# Side-chain preferences of a minibinder against SufU

SufU is a zinc-dependent sulfurtransferase involved in bacterial iron–sulfur cluster assembly. The site studied here was a largely helical surface on which acidic side chains lay alongside nonpolar ones.

Target sequence: MDLSDIYTELIMEHNSSSRNKRHIDRPNMVLKGRNPSCGDEIEIELKVEDNVVKDAAFTGVGCAISQASTSMMIDLIKEKPVSEVEDLINTFLGMIKREITDDEKLEVLDEAAALKNISNMPARVKCAVLSWHTLDDGLKDKE

Starting minibinder, 73 residues: SESERERRRARIRFALRMLLKYFLRANSLIRKIARLEAEGGSEEEIERAKRELREAKREFEEYARELEEAKRQ

The site combined SufU's N-terminal region, including Met1, Leu3, Ile6 and Leu10, with a carboxylate-rich stretch from Thr101 to Lys116. Binder helix 1 spanned both parts, while helix 2 met the N-terminal region. All structures and binding outcomes described here were computed rather than measured. Each variant was made from, and compared with, the best design so far, termed the reference.

## 1. Phe60Trp

Phe60Trp, in helix 2, left predicted binding about the same, and the starting design remained the reference. Phenylalanine had rested against SufU's Met1 and Ile6, whereas tryptophan kept only Met1. The larger ring apparently found no additional nonpolar surface to cover.

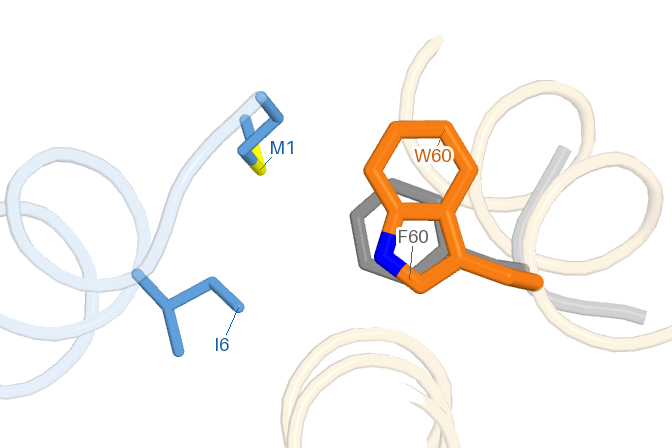
Phe60Trp beside SufU's Met1 and Ile6, with the old side chain in gray, the new in orange and target residues in blue. In every panel, a dashed line is a polar contact in that particular model; only those that persist from model to model count as bonds in the text.

## 2. Lys21Pro/Arg31Ala

Lys21Pro/Arg31Ala gave a poorer predicted binder and was discarded. Both helix 1 residues had been peripheral, the lysine grazing SufU's Glu107 and the arginine its Thr101. Proline made no lasting contact, and alanine only brushed the target's Asp102 and Asp103. Lacking a backbone amide hydrogen, proline may have disturbed the helix, although its effect was not isolated.

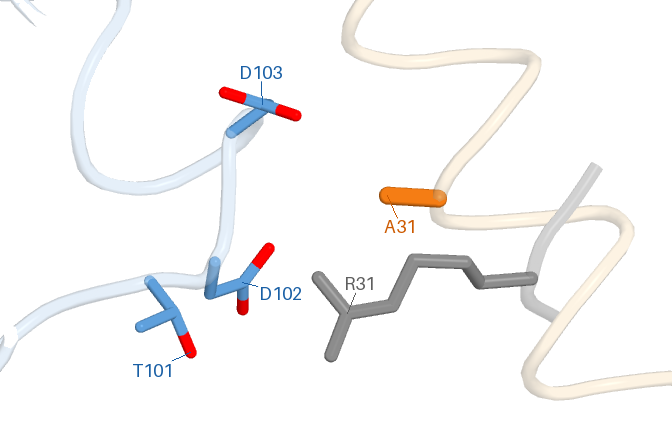
Arg31Ala with SufU's Thr101, Asp102 and Asp103.

## 3. Leu16His/Lys21Gly

Leu16His/Lys21Gly, in helix 1, was a far poorer predicted binder and was dropped. Leu16 had lain against SufU's Glu9 and Leu10, but the variant could not be placed reliably on the target. A polar ring at a nonpolar contact, a helix-weakening glycine, or both could have been responsible.

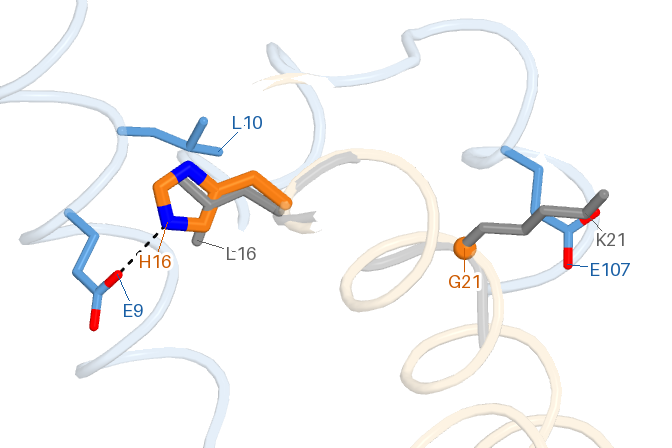
Leu16His/Lys21Gly with SufU's Glu9, Leu10 and Glu107.

## 4. Leu19Ile/Phe60Asn

With Leu19Ile/Phe60Asn, predicted binding was essentially unchanged, and the reference stood. On helix 1, isoleucine preserved the leucine's contact with SufU's Ile6 and added Met1. On helix 2, asparagine gave up the aromatic packing against both and merely skimmed Met1. Either the ring was dispensable or new helix 1 contacts compensated for its loss.

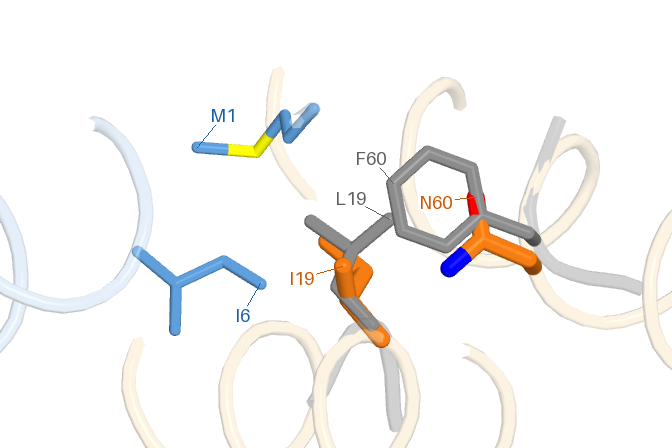
Leu19Ile/Phe60Asn beside the target's Met1 and Ile6.

## 5. Arg13Glu/Leu24Arg

The helix 1 pair Arg13Glu/Leu24Arg yielded a comparable predicted binder and was not retained. Charge reversal at position 13 replaced salt bridges to SufU's Asp75 and Glu111 with a bridge to its Arg19, but put an acid near the target's Glu13 and Asp75. Leu24 had contacted SufU's Asp103, Leu106 and Glu107; arginine kept Glu107 and engaged Asp110 through a salt bridge and a backbone hydrogen bond. Gains and losses may have cancelled.

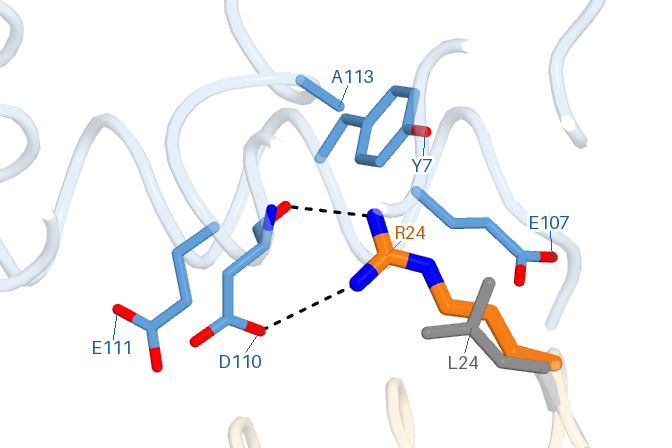
Leu24Arg near SufU's Glu107, Asp110 and Glu111, with the old binder superimposed on the new pose.

## 6. Leu16Phe/Leu24Tyr

Leu16Phe/Leu24Tyr produced a much poorer predicted binder and was set aside. These helix 1 leucines had covered both parts of the site, around SufU's Leu10 and Leu106 respectively, and no dependable binding arrangement emerged after their replacement. Rigid aromatic rings may have been hard to accommodate, but neither mutation could be singled out.

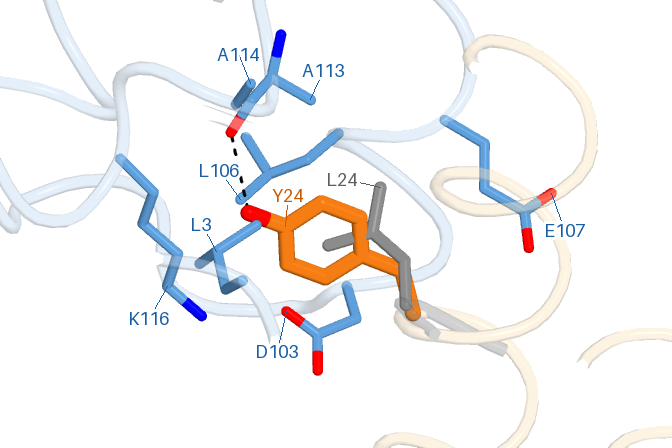
Leu24Tyr among target residues including Asp103, Leu106 and Glu107.

## 7. Leu20Met/Lys71Arg

Leu20Met/Lys71Arg was neither a better nor a poorer predicted binder, so the reference was kept. Leu20, in helix 1, had sat against SufU's Glu111, Ala113 and Ala114, whereas the flexible methionine reached Leu3 instead, perhaps an even exchange. In helix 2, arginine conserved the lysine's charge and its salt bridge to the target's Glu9.

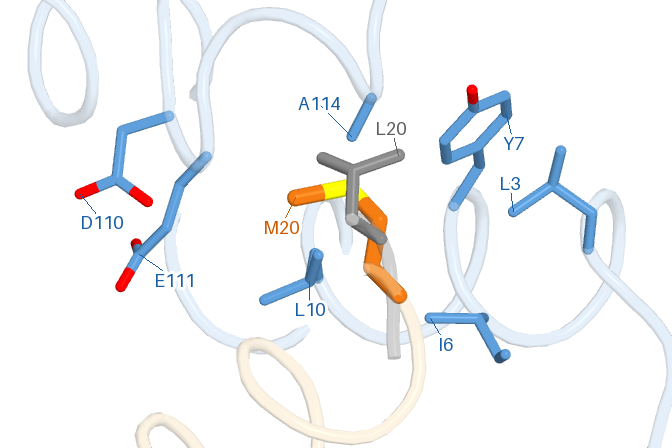
Leu20Met among target residues including Leu3, Glu111 and Ala114.

## 8. Leu16Trp/Lys21His

Leu16Trp/Lys21His made the design a far poorer predicted binder and was rejected. Tryptophan retained the contact with SufU's Glu9 but traded Leu10 for Met1 and Ile6, while histidine, like lysine, scarcely reached Glu107. Further along helix 1, Leu24 lost the target's Leu106, and Arg25 its salt bridge to Glu107. The bulky indole may have shifted the helix, though a contribution from histidine could not be excluded.

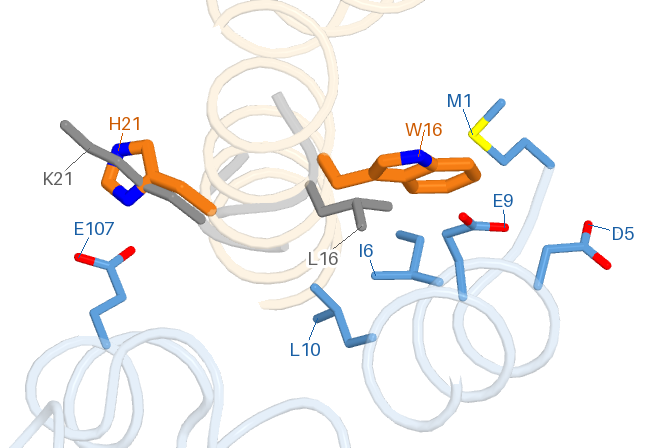
Leu16Trp/Lys21His with SufU's Met1, Ile6, Glu9, Leu10 and Glu107.

## 9. Phe23Trp/Arg25Lys

Phe23Trp/Arg25Lys, in helix 1, made little difference to predicted binding and was not adopted. Phenylalanine had contacted SufU's Leu3, and tryptophan extended this to Asp2 and Lys116. The shorter lysine lost the arginine's salt bridge to the target's Glu107, possibly offsetting any benefit of broader packing.

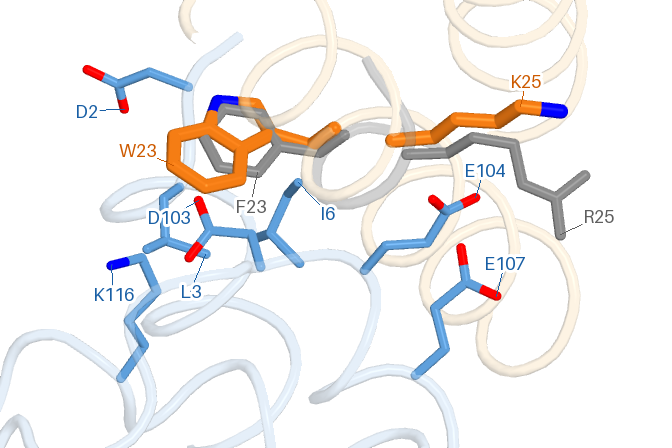
Phe23Trp/Arg25Lys with SufU's Asp2, Leu3, Glu107 and Lys116.

## 10. Phe23Ile

Phe23Ile gave a better predicted binder and became the reference. Isoleucine stayed against SufU's Leu3 and also met Asp2. Because tryptophan had reached Asp2 too, that contact alone did not explain the improvement. A compact aliphatic side chain may simply have fitted the target's N-terminus better than a ring.

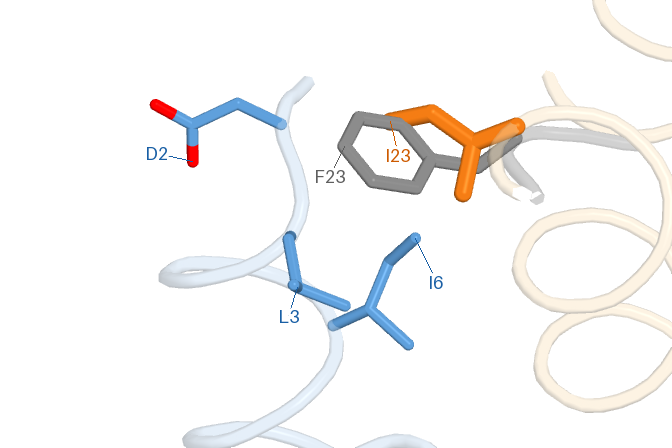
Phe23Ile beside the target's Asp2, Leu3 and Ile6.

## 11. Arg31Leu

Arg31Leu, made on the Ile23 background, was a similar predicted binder and was not kept. In the new reference, this helix 1 arginine donated a hydrogen bond to the backbone of SufU's Thr101. Leucine could not do so and made only glancing contact, suggesting that the bond contributed little.

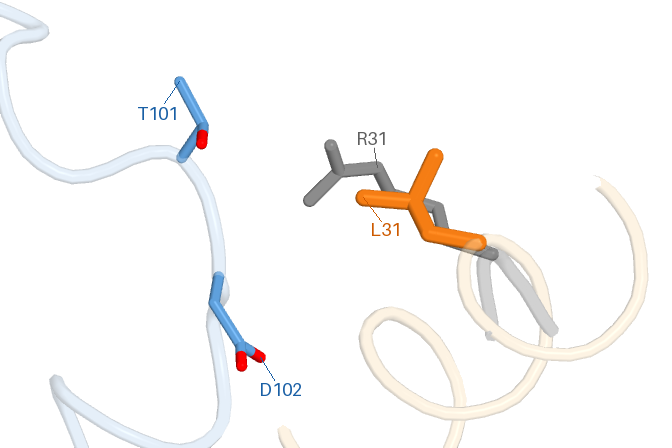
Arg31Leu with SufU's Thr101 and Asp102.

## 12. Arg9Ala

After Arg9Ala, early in helix 1, predicted binding held steady and the reference was unchanged. The arginine had only brushed SufU's Glu13, Ser16 and Ser17 in the reference, and alanine remained marginally in touch with Glu13. A long cationic side chain therefore seemed unnecessary at this edge.

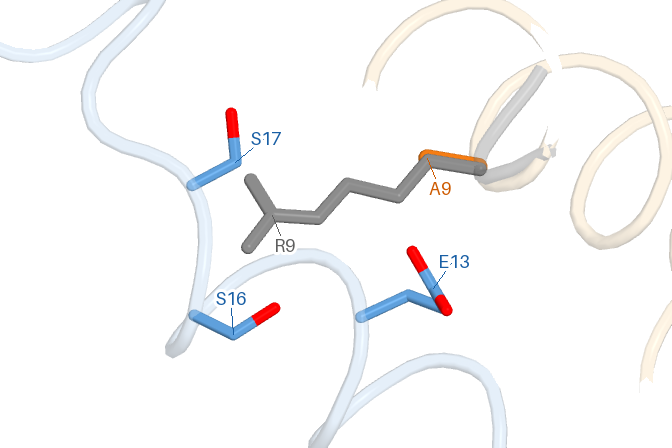
Arg9Ala near the target's Glu13, Ser16 and Ser17.

## 13. Leu16Gly

Leu16Gly resulted in a poorer predicted binder, so leucine stayed. It had nestled against SufU's Ile6, Glu9 and Leu10 in the reference, whereas glycine hardly reached Ile6 and Leu10. This single mutation showed that position 16 mattered in itself, probably through nonpolar packing, helix stability or both.

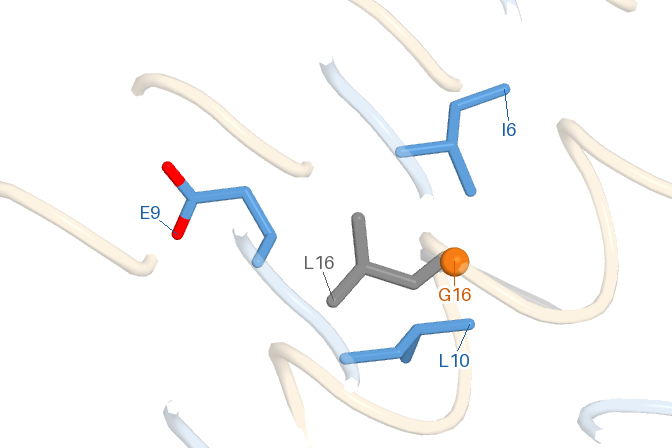
Leu16Gly with SufU's Ile6, Glu9 and Leu10.

## 14. Arg17Lys

Arg17Lys, in helix 1, was roughly equivalent as a predicted binder and did not replace the reference. Lysine maintained the packing and salt bridge with SufU's Asp110 but lost contact with Glu111. Either cation appeared adequate beside this carboxylate.

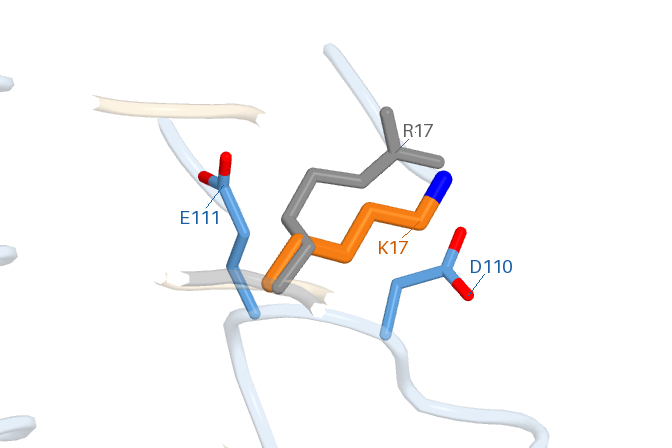
Arg17Lys beside the target's Asp110 and Glu111.

## 15. Leu20Phe

Leu20Phe led to a much poorer predicted binder and was discarded. The ring kept the leucine's contacts with SufU's Glu111, Ala113 and Ala114, and added Leu3, Ile6 and Asp110. However, binder Leu24 parted from the target's Leu106, and binder Asn27 lost its packing and hydrogen bond with Asp103. Unlike flexible methionine, the rigid ring may have wedged this part of helix 1 away from the surface.

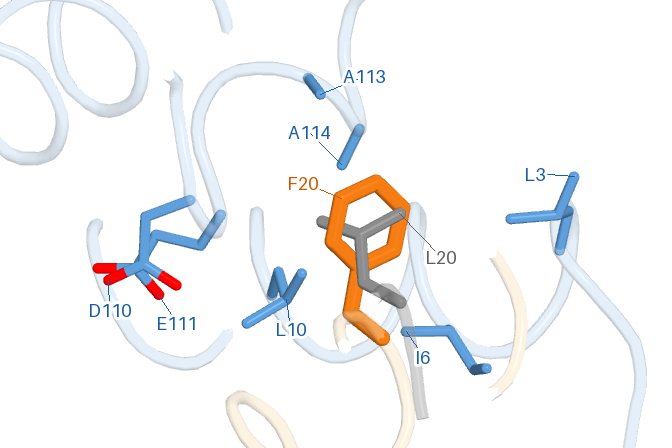
Leu20Phe among target residues including Leu3, Ile6, Glu111, Ala113 and Ala114.

## 16. Glu52Arg/Ala64Glu

With Glu52Arg/Ala64Glu, the design was a better predicted binder, and both mutations joined Ile23 in the reference. Neither helix 2 position had previously held a persistent target contact. Arg52 now formed a salt bridge with SufU's Glu104, and Glu64 accepted a hydrogen bond from the backbone of its Met1. These links plausibly secured helix 2 to both parts of the site, although their separate contributions were unresolved.

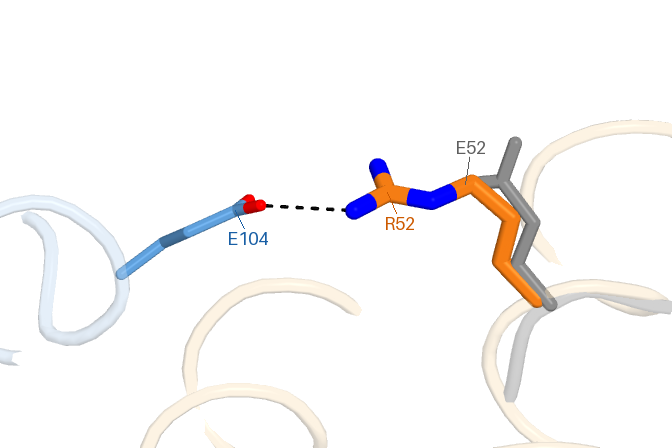
Glu52Arg with SufU's Glu104.

## 17. Lys21Arg

Lys21Arg matched the updated reference as a predicted binder and was not carried forward. The helix 1 lysine had only grazed SufU's Glu107, while arginine settled against it. No salt bridge accompanied this closer contact, despite the complementary charges.

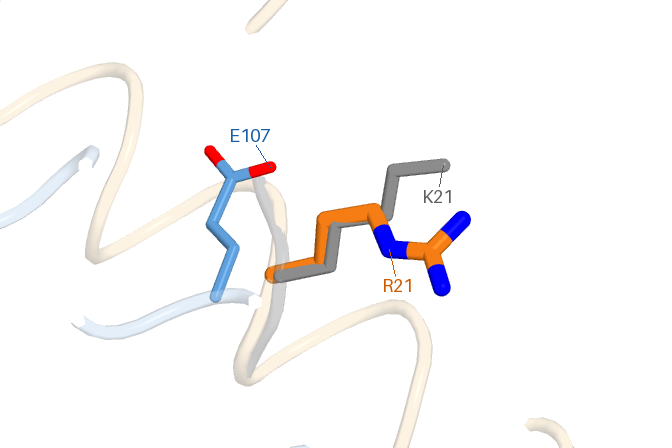
Lys21Arg beside the target's Glu107.

## 18. Lys21Met

Lys21Met brought no appreciable change in predicted binding, and the reference stood. Methionine also lay against SufU's Glu107 more fully than lysine had. The similar outcomes with neutral and cationic side chains suggested that positive charge mattered little here.

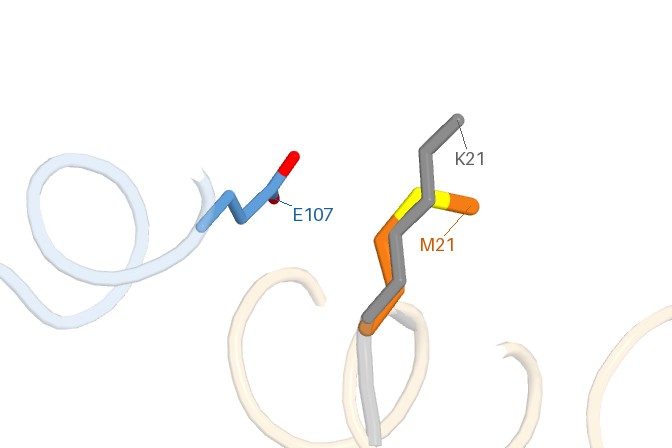
Lys21Met with SufU's Glu107.

## The resulting design and what the predictions favor

The best design overall carried Phe23Ile/Glu52Arg/Ala64Glu. It was a better predicted binder than the starting design, and its interface was modelled with confidence.

Final sequence: SESERERRRARIRFALRMLLKYILRANSLIRKIARLEAEGGSEEEIERAKRRLREAKREFEEYERELEEAKRQ

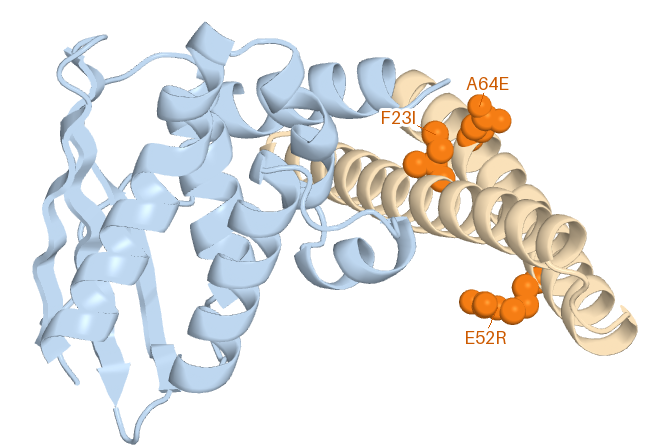
The whole final complex, with SufU in pale blue, the binder in pale orange and the Phe23Ile, Glu52Arg and Ala64Glu side chains as orange spheres.

The predictions favor an aliphatic face on binder helix 1, with Leu16 against SufU's Glu9 and Leu10, Leu20 over its Ala113 and Ala114, and a compact Ile23 beside its Leu3. Binder Leu19 and Leu24 extended this face, although each was replaceable within a double mutant.

Around that core, they favor polar partners for the acidic surface. Binder Arg17, Arg25, Asn27 and Lys71 met SufU's Asp110, Glu107, Asp103 and Glu9 respectively, with either cation tolerated at positions 17 and 71. On helix 2, Arg52 and Glu64 were favored as a pair. Binder positions 9, 31 and 60 were permissive, and position 21 accepted other long side chains.

The predictions argue against an aromatic ring at binder position 20 and glycine at 16. Less directly, because the evidence came from double mutants, they also disfavor rings at 16, tyrosine at 24 and helix-breaking residues at 21. Overall, they favor an intact helix with moderately sized aliphatic side chains at its center and complementary charges around them.